Scientist: The target is the bacterial large ribosomal subunit protein uL13, with this sequence: MKTHQPKIAEIQRNWHLMDASKEPLGRLASSAAYLLIGKQRIDYAPNYDMGDYVVVNNAEKVNVTGKKSSQKVYRSHSGYPGGFKEVTFKRLLEKKPEEIIRKAVFGMLPDNRLKKFRMKRLMIVRDGSNPYADKFNNK

The starting minibinder is: NEFLRELRRLARRYGVSEEMVDLIVDIAEDQADDVLEGEGDEEQYERLVAKFAYILFGLLAEEYLGEEAVEEVTEMYYRWKREN

Colleague: All the structures and changes in binding we discuss are computed predictions, not measurements.

Scientist: What happens with asparagine in place of the binder's Asp26?

Colleague: That is predicted to be harmful. Asp26 forms a salt bridge with the target's Lys72 and a hydrogen bond with its Tyr74. Asparagine keeps the hydrogen bond but has no charge for the salt bridge, which probably matters in this pose.

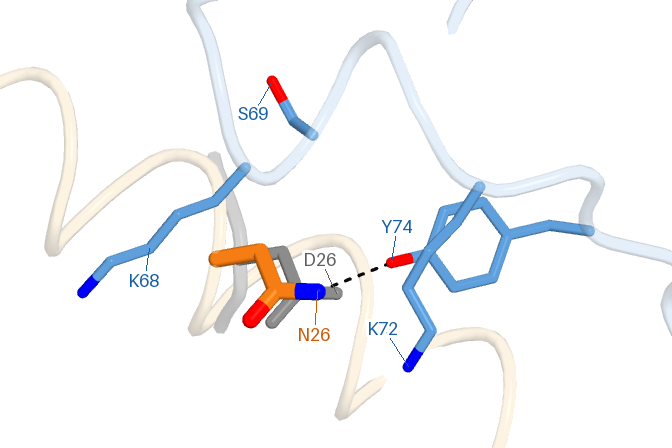
Asparagine in place of Asp26 near the target's Ser69, Lys72 and Tyr74, with the old side chain gray, the new one orange and target residues blue. These views use one predicted model apiece and draw its polar contacts as dashes; the text counts only contacts that most of the models share.

Scientist: And glutamate in place of the binder's Gln31?

Colleague: The prediction is that it's harmful. Gln31 hydrogen-bonds to the target's backbone at Leu25, Gly26 and Val64, and glutamate keeps only the Gly26 bond. Glutamine's amide both donates and accepts hydrogen bonds, whereas a carboxylate only accepts, so it likely suits this backbone less well.

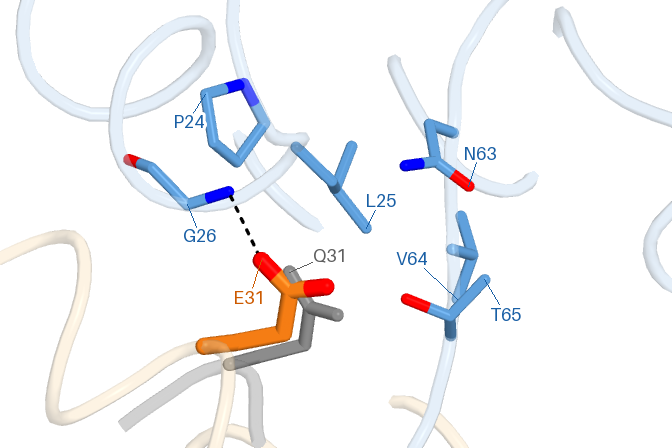
Glutamate in place of Gln31, with the target's Leu25, Gly26 and Val64.

Scientist: What about lysine in place of Ser17, in a binder loop?

Colleague: It is predicted to be harmful. Both side chains lie against the target's Lys85, while the binder's Leu23 loses touch with the target's Glu86. Neighboring positive charges might repel, but the contacts don't settle the cause.

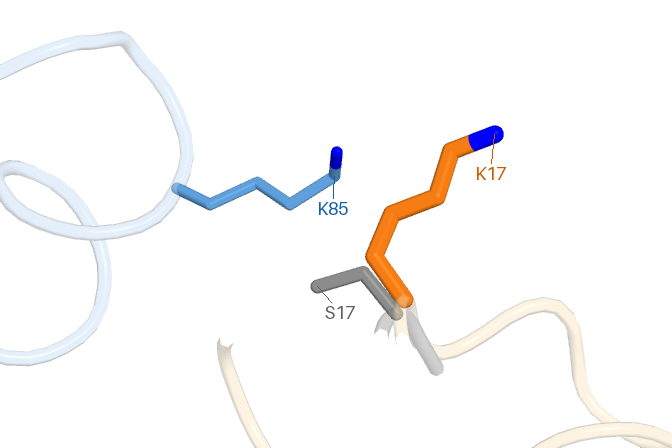
Lysine in place of Ser17, beside the target's Lys85.

Scientist: Suppose the binder has glycine in place of Ser17 and histidine in place of Glu37.

Colleague: Together they are expected to be harmful. Glycine gives up the contact with the target's Lys85, and histidine trades a salt bridge to the target's Arg27 for a hydrogen bond. Either loss could be responsible.

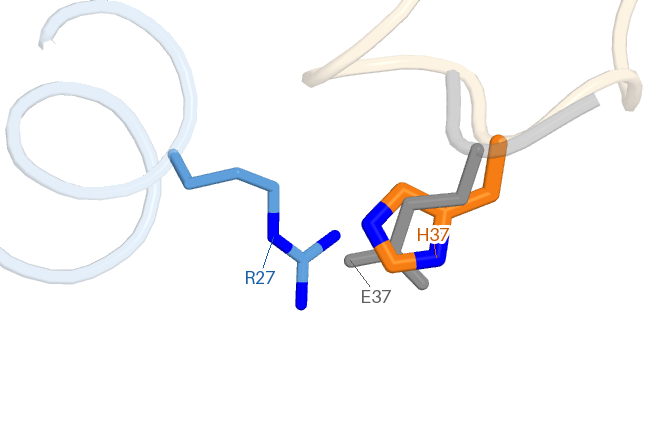
Histidine in place of Glu37, beside the target's Arg27.

Scientist: How does leucine in place of the binder's Lys81 fare?

Colleague: This mutation is predicted to be harmful. Lys81, on the fourth helix, forms a salt bridge with the target's Asp111, while leucine finds no lasting partner. The binder's Leu23 and Tyr64 also lose contacts, so the salt bridge need not be the explanation.

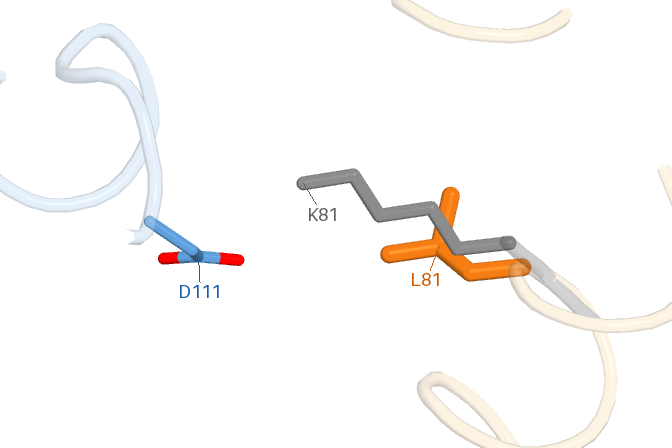
Leucine in place of Lys81, with the target's Asp111.

Scientist: And leucine in place of Phe52, on the binder's third helix?

Colleague: Harmful, according to the prediction. The phenylalanine ring rests against the target's Gly26 and Met108, whereas leucine only grazes Met108. The smaller side chain probably leaves this nonpolar spot underfilled, despite new contacts elsewhere.

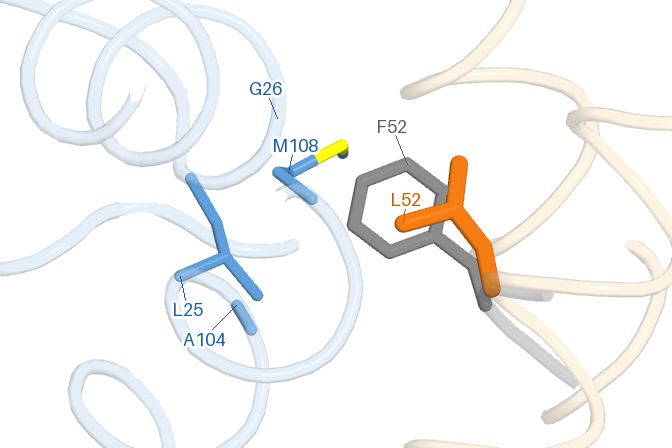
Leucine in place of Phe52, near the target's Gly26 and Met108.

Scientist: What if the binder gets tyrosine in place of Asp22 and lysine in place of Phe52?

Colleague: That mutant is predicted to be severely harmful to binding. Asp22 originally touches the target's Tyr74, and Phe52 its Gly26 and Met108, but now the binder can't be placed reliably. A charge in the ring's nonpolar spot is a plausible cause, though the tyrosine may contribute.

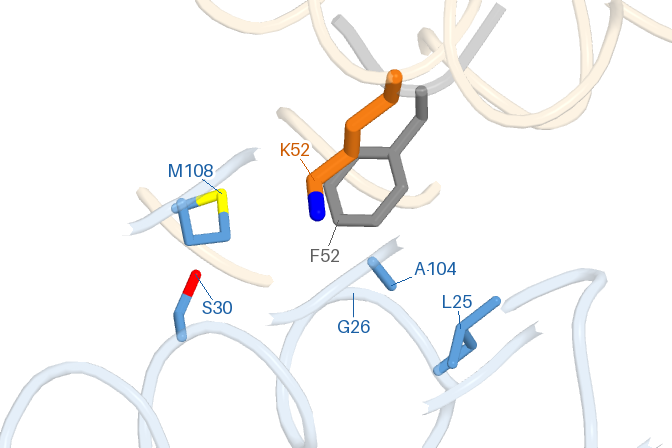
Lysine in place of Phe52, with the target's Leu25, Gly26 and Met108.

Scientist: What does serine in place of the binder's Lys81 do?

Colleague: It is predicted to be harmless, with no real gain either. Serine loses the salt bridge to the target's Asp111 just as leucine does. That bridge therefore looks dispensable, and its loss alone can't account for leucine's result.

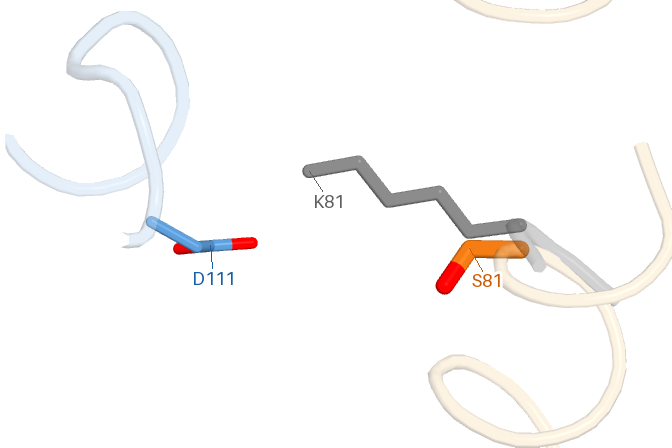
Serine in place of Lys81, with the target's Asp111.

Scientist: How about phenylalanine in place of Leu23, on the binder's second helix?

Colleague: The computed effect is harmful. The ring keeps leucine's contacts with the target's Tyr74, Glu86 and Phe89 and also reaches its Ser69, while the binder's Asp22 leaves Tyr74. The extra bulk may disturb the fit, but the contacts give no clear reason.

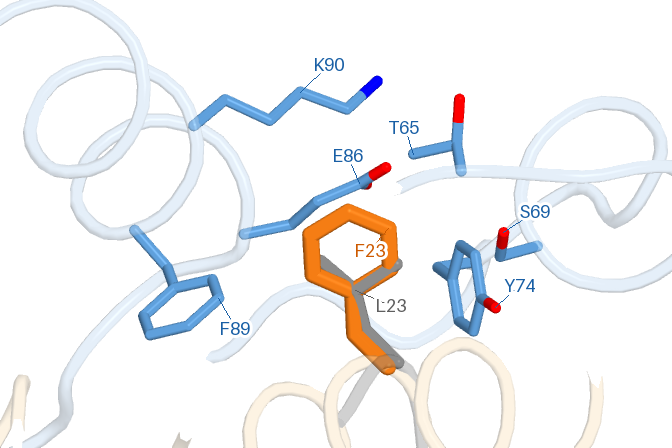
Phenylalanine in place of Leu23, among the target's Ser69, Tyr74, Glu86 and Phe89.

Scientist: Take isoleucine in place of the binder's Glu37, with glutamate in place of its Leu56.

Colleague: The pair is predicted to be very harmful, and no dependable bound arrangement emerges. Isoleucine can't reproduce the salt bridge to the target's Arg27, and glutamate puts a charge where leucine meets the target's Phe89. Both look unfavorable, and their effects can't be separated.

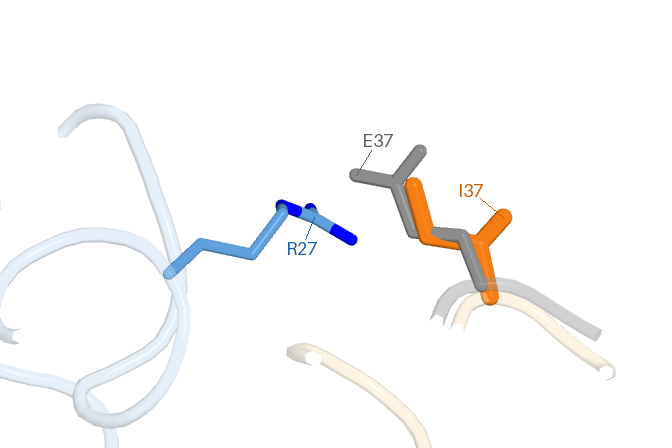
Isoleucine in place of Glu37, overlaid on the earlier design's pose beside the target's Arg27.

Scientist: And glutamine in place of the binder's Lys51, along with leucine in place of Phe52?

Colleague: This combination is expected to be very harmful. Glutamine keeps lysine's hydrogen bond to the target's Gly107 backbone, while leucine again leaves the target's Gly26 and only brushes its Met108. The drop exceeds that of leucine alone, suggesting glutamine adds to it, though its contacts don't show why.

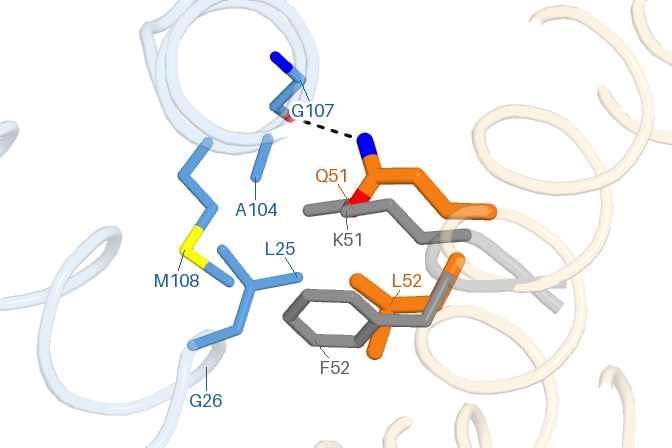
Glutamine in place of Lys51 and leucine in place of Phe52, near the target's Gly26, Gly107 and Met108.

Scientist: What about valine in place of Met20 and asparagine in place of Asp34, both on the binder's second helix?

Colleague: These are predicted to be helpful, and the mutant becomes the best design so far. Valine keeps methionine's contacts with the target's Lys85 and Phe89 and adds its Phe84, whose backbone now hydrogen-bonds to the binder's Gly15 and Ser17. Asparagine sits against the target's Pro24, as aspartate does. A shorter side chain may let the loop settle closer, or shedding a charge beside proline may help, but neither mutation can take sole credit.

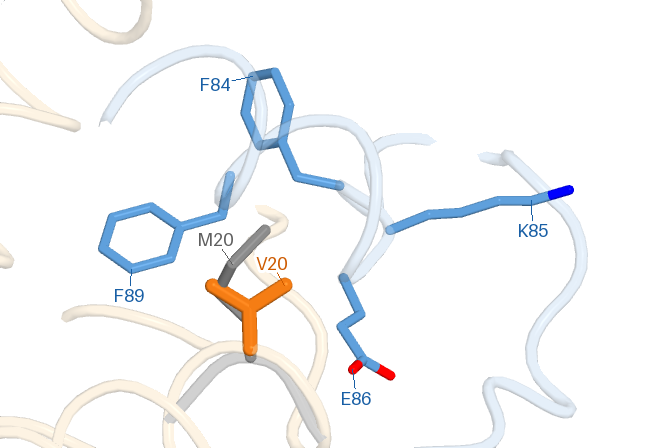
Valine in place of Met20, with the target's Phe84, Lys85 and Phe89.

Scientist: On that design, what does methionine in place of the binder's Lys51 do?

Colleague: The prediction is that it's helpful, so it joins Val20 and Asn34 in the best design so far. Methionine gives up the hydrogen bond to the target's Gly107 but lies against both Gly107 and Met108, and the binder's Val35 now reaches Met108 too. A fuller nonpolar cluster seems to outweigh losing that bond and the binder loop's contacts with the target's Phe84.

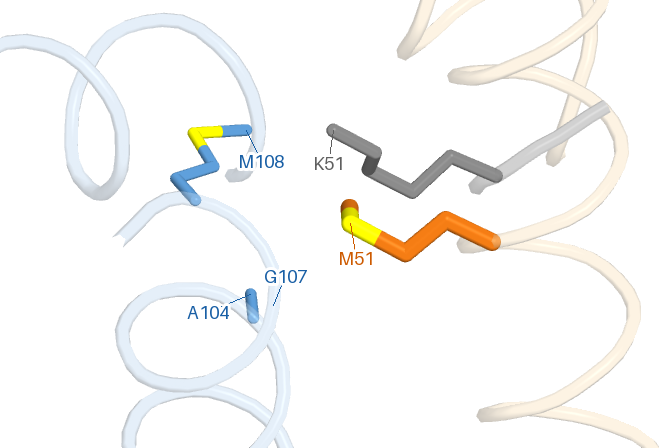
Methionine in place of Lys51, near the target's Gly107 and Met108.

Scientist: Building on that, what about valine in place of the binder's Leu56 and glutamine in place of Lys81?

Colleague: They are predicted to be harmful. Valine still touches the target's Phe89, and glutamine loses the salt bridge to its Asp111. Since serine tolerates that loss, I suspect valine, which is shorter than leucine and less suited to helices, but it isn't tested alone.

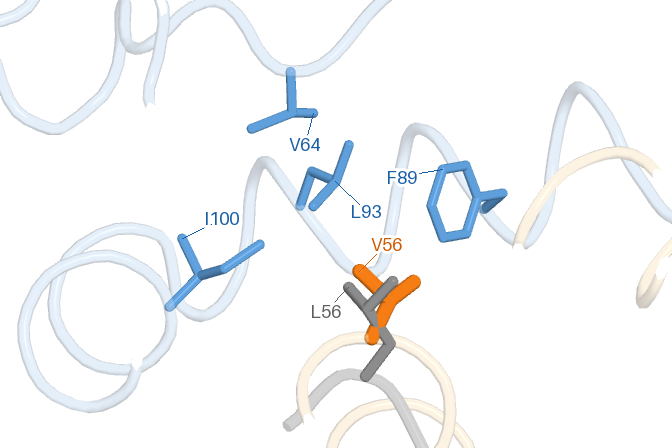
Valine in place of Leu56, with the target's Val64, Phe89, Leu93 and Ile100.

Scientist: What does asparagine in place of the binder's Asp26 do in the best design so far?

Colleague: Here it is predicted to be harmless, leaving things about level, so Asp26 stays. The aspartate now only skims the target's Lys72, and asparagine leans on its Lys68. With no salt bridge left to lose, the same mutation apparently costs less than in the starting design.

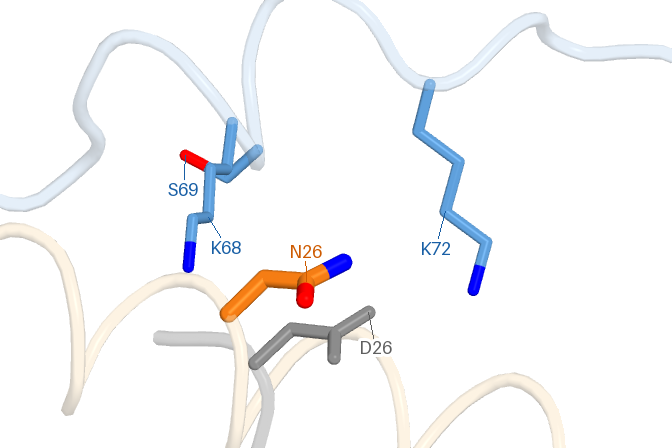
Asparagine in place of Asp26, with the target's Lys68, Ser69 and Lys72.

Scientist: And methionine in place of the binder's Leu48?

Colleague: Harmless but no improvement, the prediction says. Leucine rests on the target's Met108, and methionine makes only glancing contact with it. This contact seems to matter less than the one from the binder's Phe52.

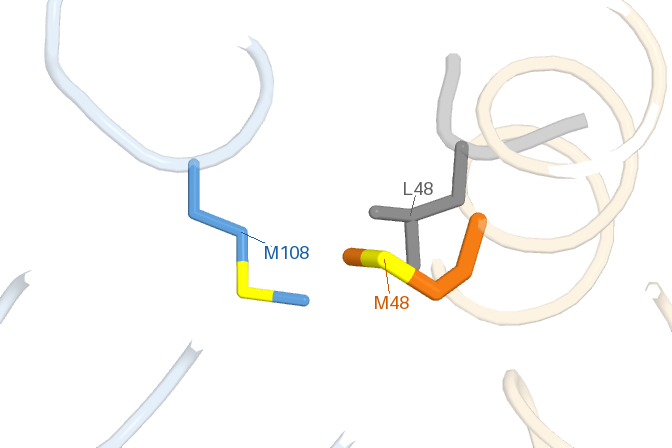
Methionine in place of Leu48, beside the target's Met108.

Scientist: Suppose the binder has arginine in place of Glu19 and tyrosine in place of Lys81.

Colleague: The pair is predicted to be neutral and isn't carried forward. Arginine lies against the target's Glu86, which glutamate hardly reaches, while tyrosine loses the salt bridge to the target's Asp111. Both could be unimportant, or their effects could cancel.

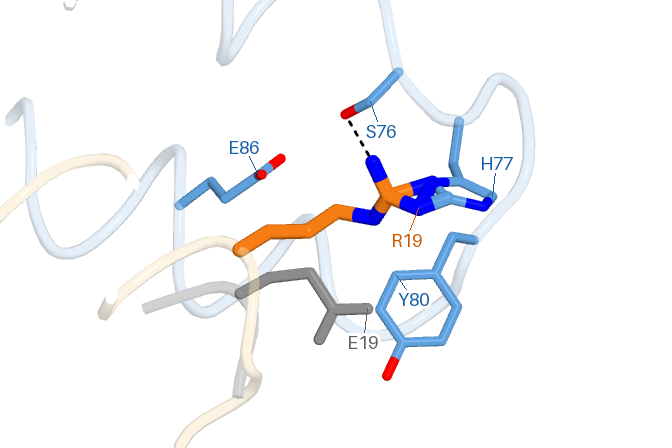
Arginine in place of Glu19, near the target's Tyr80 and Glu86.

Scientist: How does asparagine in place of the binder's Leu60 fare?

Colleague: It is expected to be harmful. Leucine sits against the target's Phe89, whereas asparagine touches its Phe84 instead, and the binder's Ile27, Gln31 and Ile55 each lose a contact. A small polar amide is probably a poor partner for this hydrophobic patch.

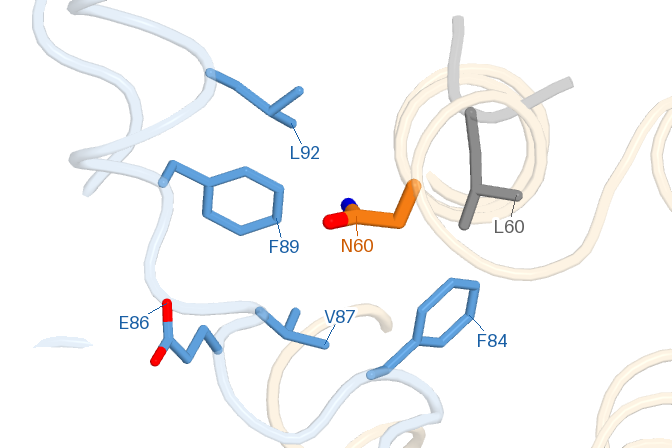
Asparagine in place of Leu60, with the target's Phe84, Phe89 and Leu92.

Scientist: Which design comes out best overall?

Colleague: The one with valine in place of Met20, asparagine in place of Asp34 and methionine in place of Lys51. It is predicted to bind far better than the start, with a confidently modelled interface: NEFLRELRRLARRYGVSEEVVDLIVDIAEDQADNVLEGEGDEEQYERLVAMFAYILFGLLAEEYLGEEAVEEVTEMYYRWKREN

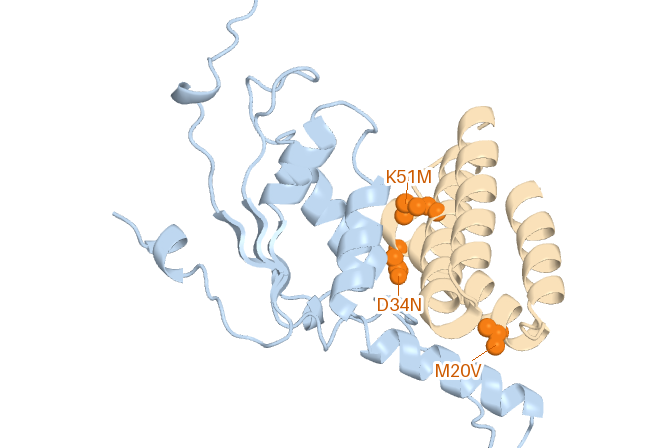
The whole final complex, with the target pale blue, the binder pale orange and the side chains that differ from the start as orange spheres.

Scientist: So what does this target want from a binder?

Colleague: The predictions favor nonpolar cover for two patches. The target's Phe89 is met by the binder's Val20, Leu23, Ile24, Leu56 and Leu60. The target's Met108 is met by the binder's Val35, Leu48, Met51 and Phe52, with methionine preferred to lysine at 51 and the aromatic ring to leucine at 52.

They also favor glutamine at binder position 31, bonding to the target's backbone. Valine at 20 and asparagine at 34 are supported only as a pair. The binder's Glu37 pairs with the target's Arg27, and its Glu62 and Glu63 with the target's Lys103, Lys95 and Lys96, though none of these glutamates is tested alone. The salt bridge from the binder's Lys81 appears optional, and the value of its Asp26 depends on the pose.

On these predictions, avoid charged or polar side chains at binder positions 52, 56 and 60, a carboxylate at 31, phenylalanine at 23, lysine at 17 and leucine at 81.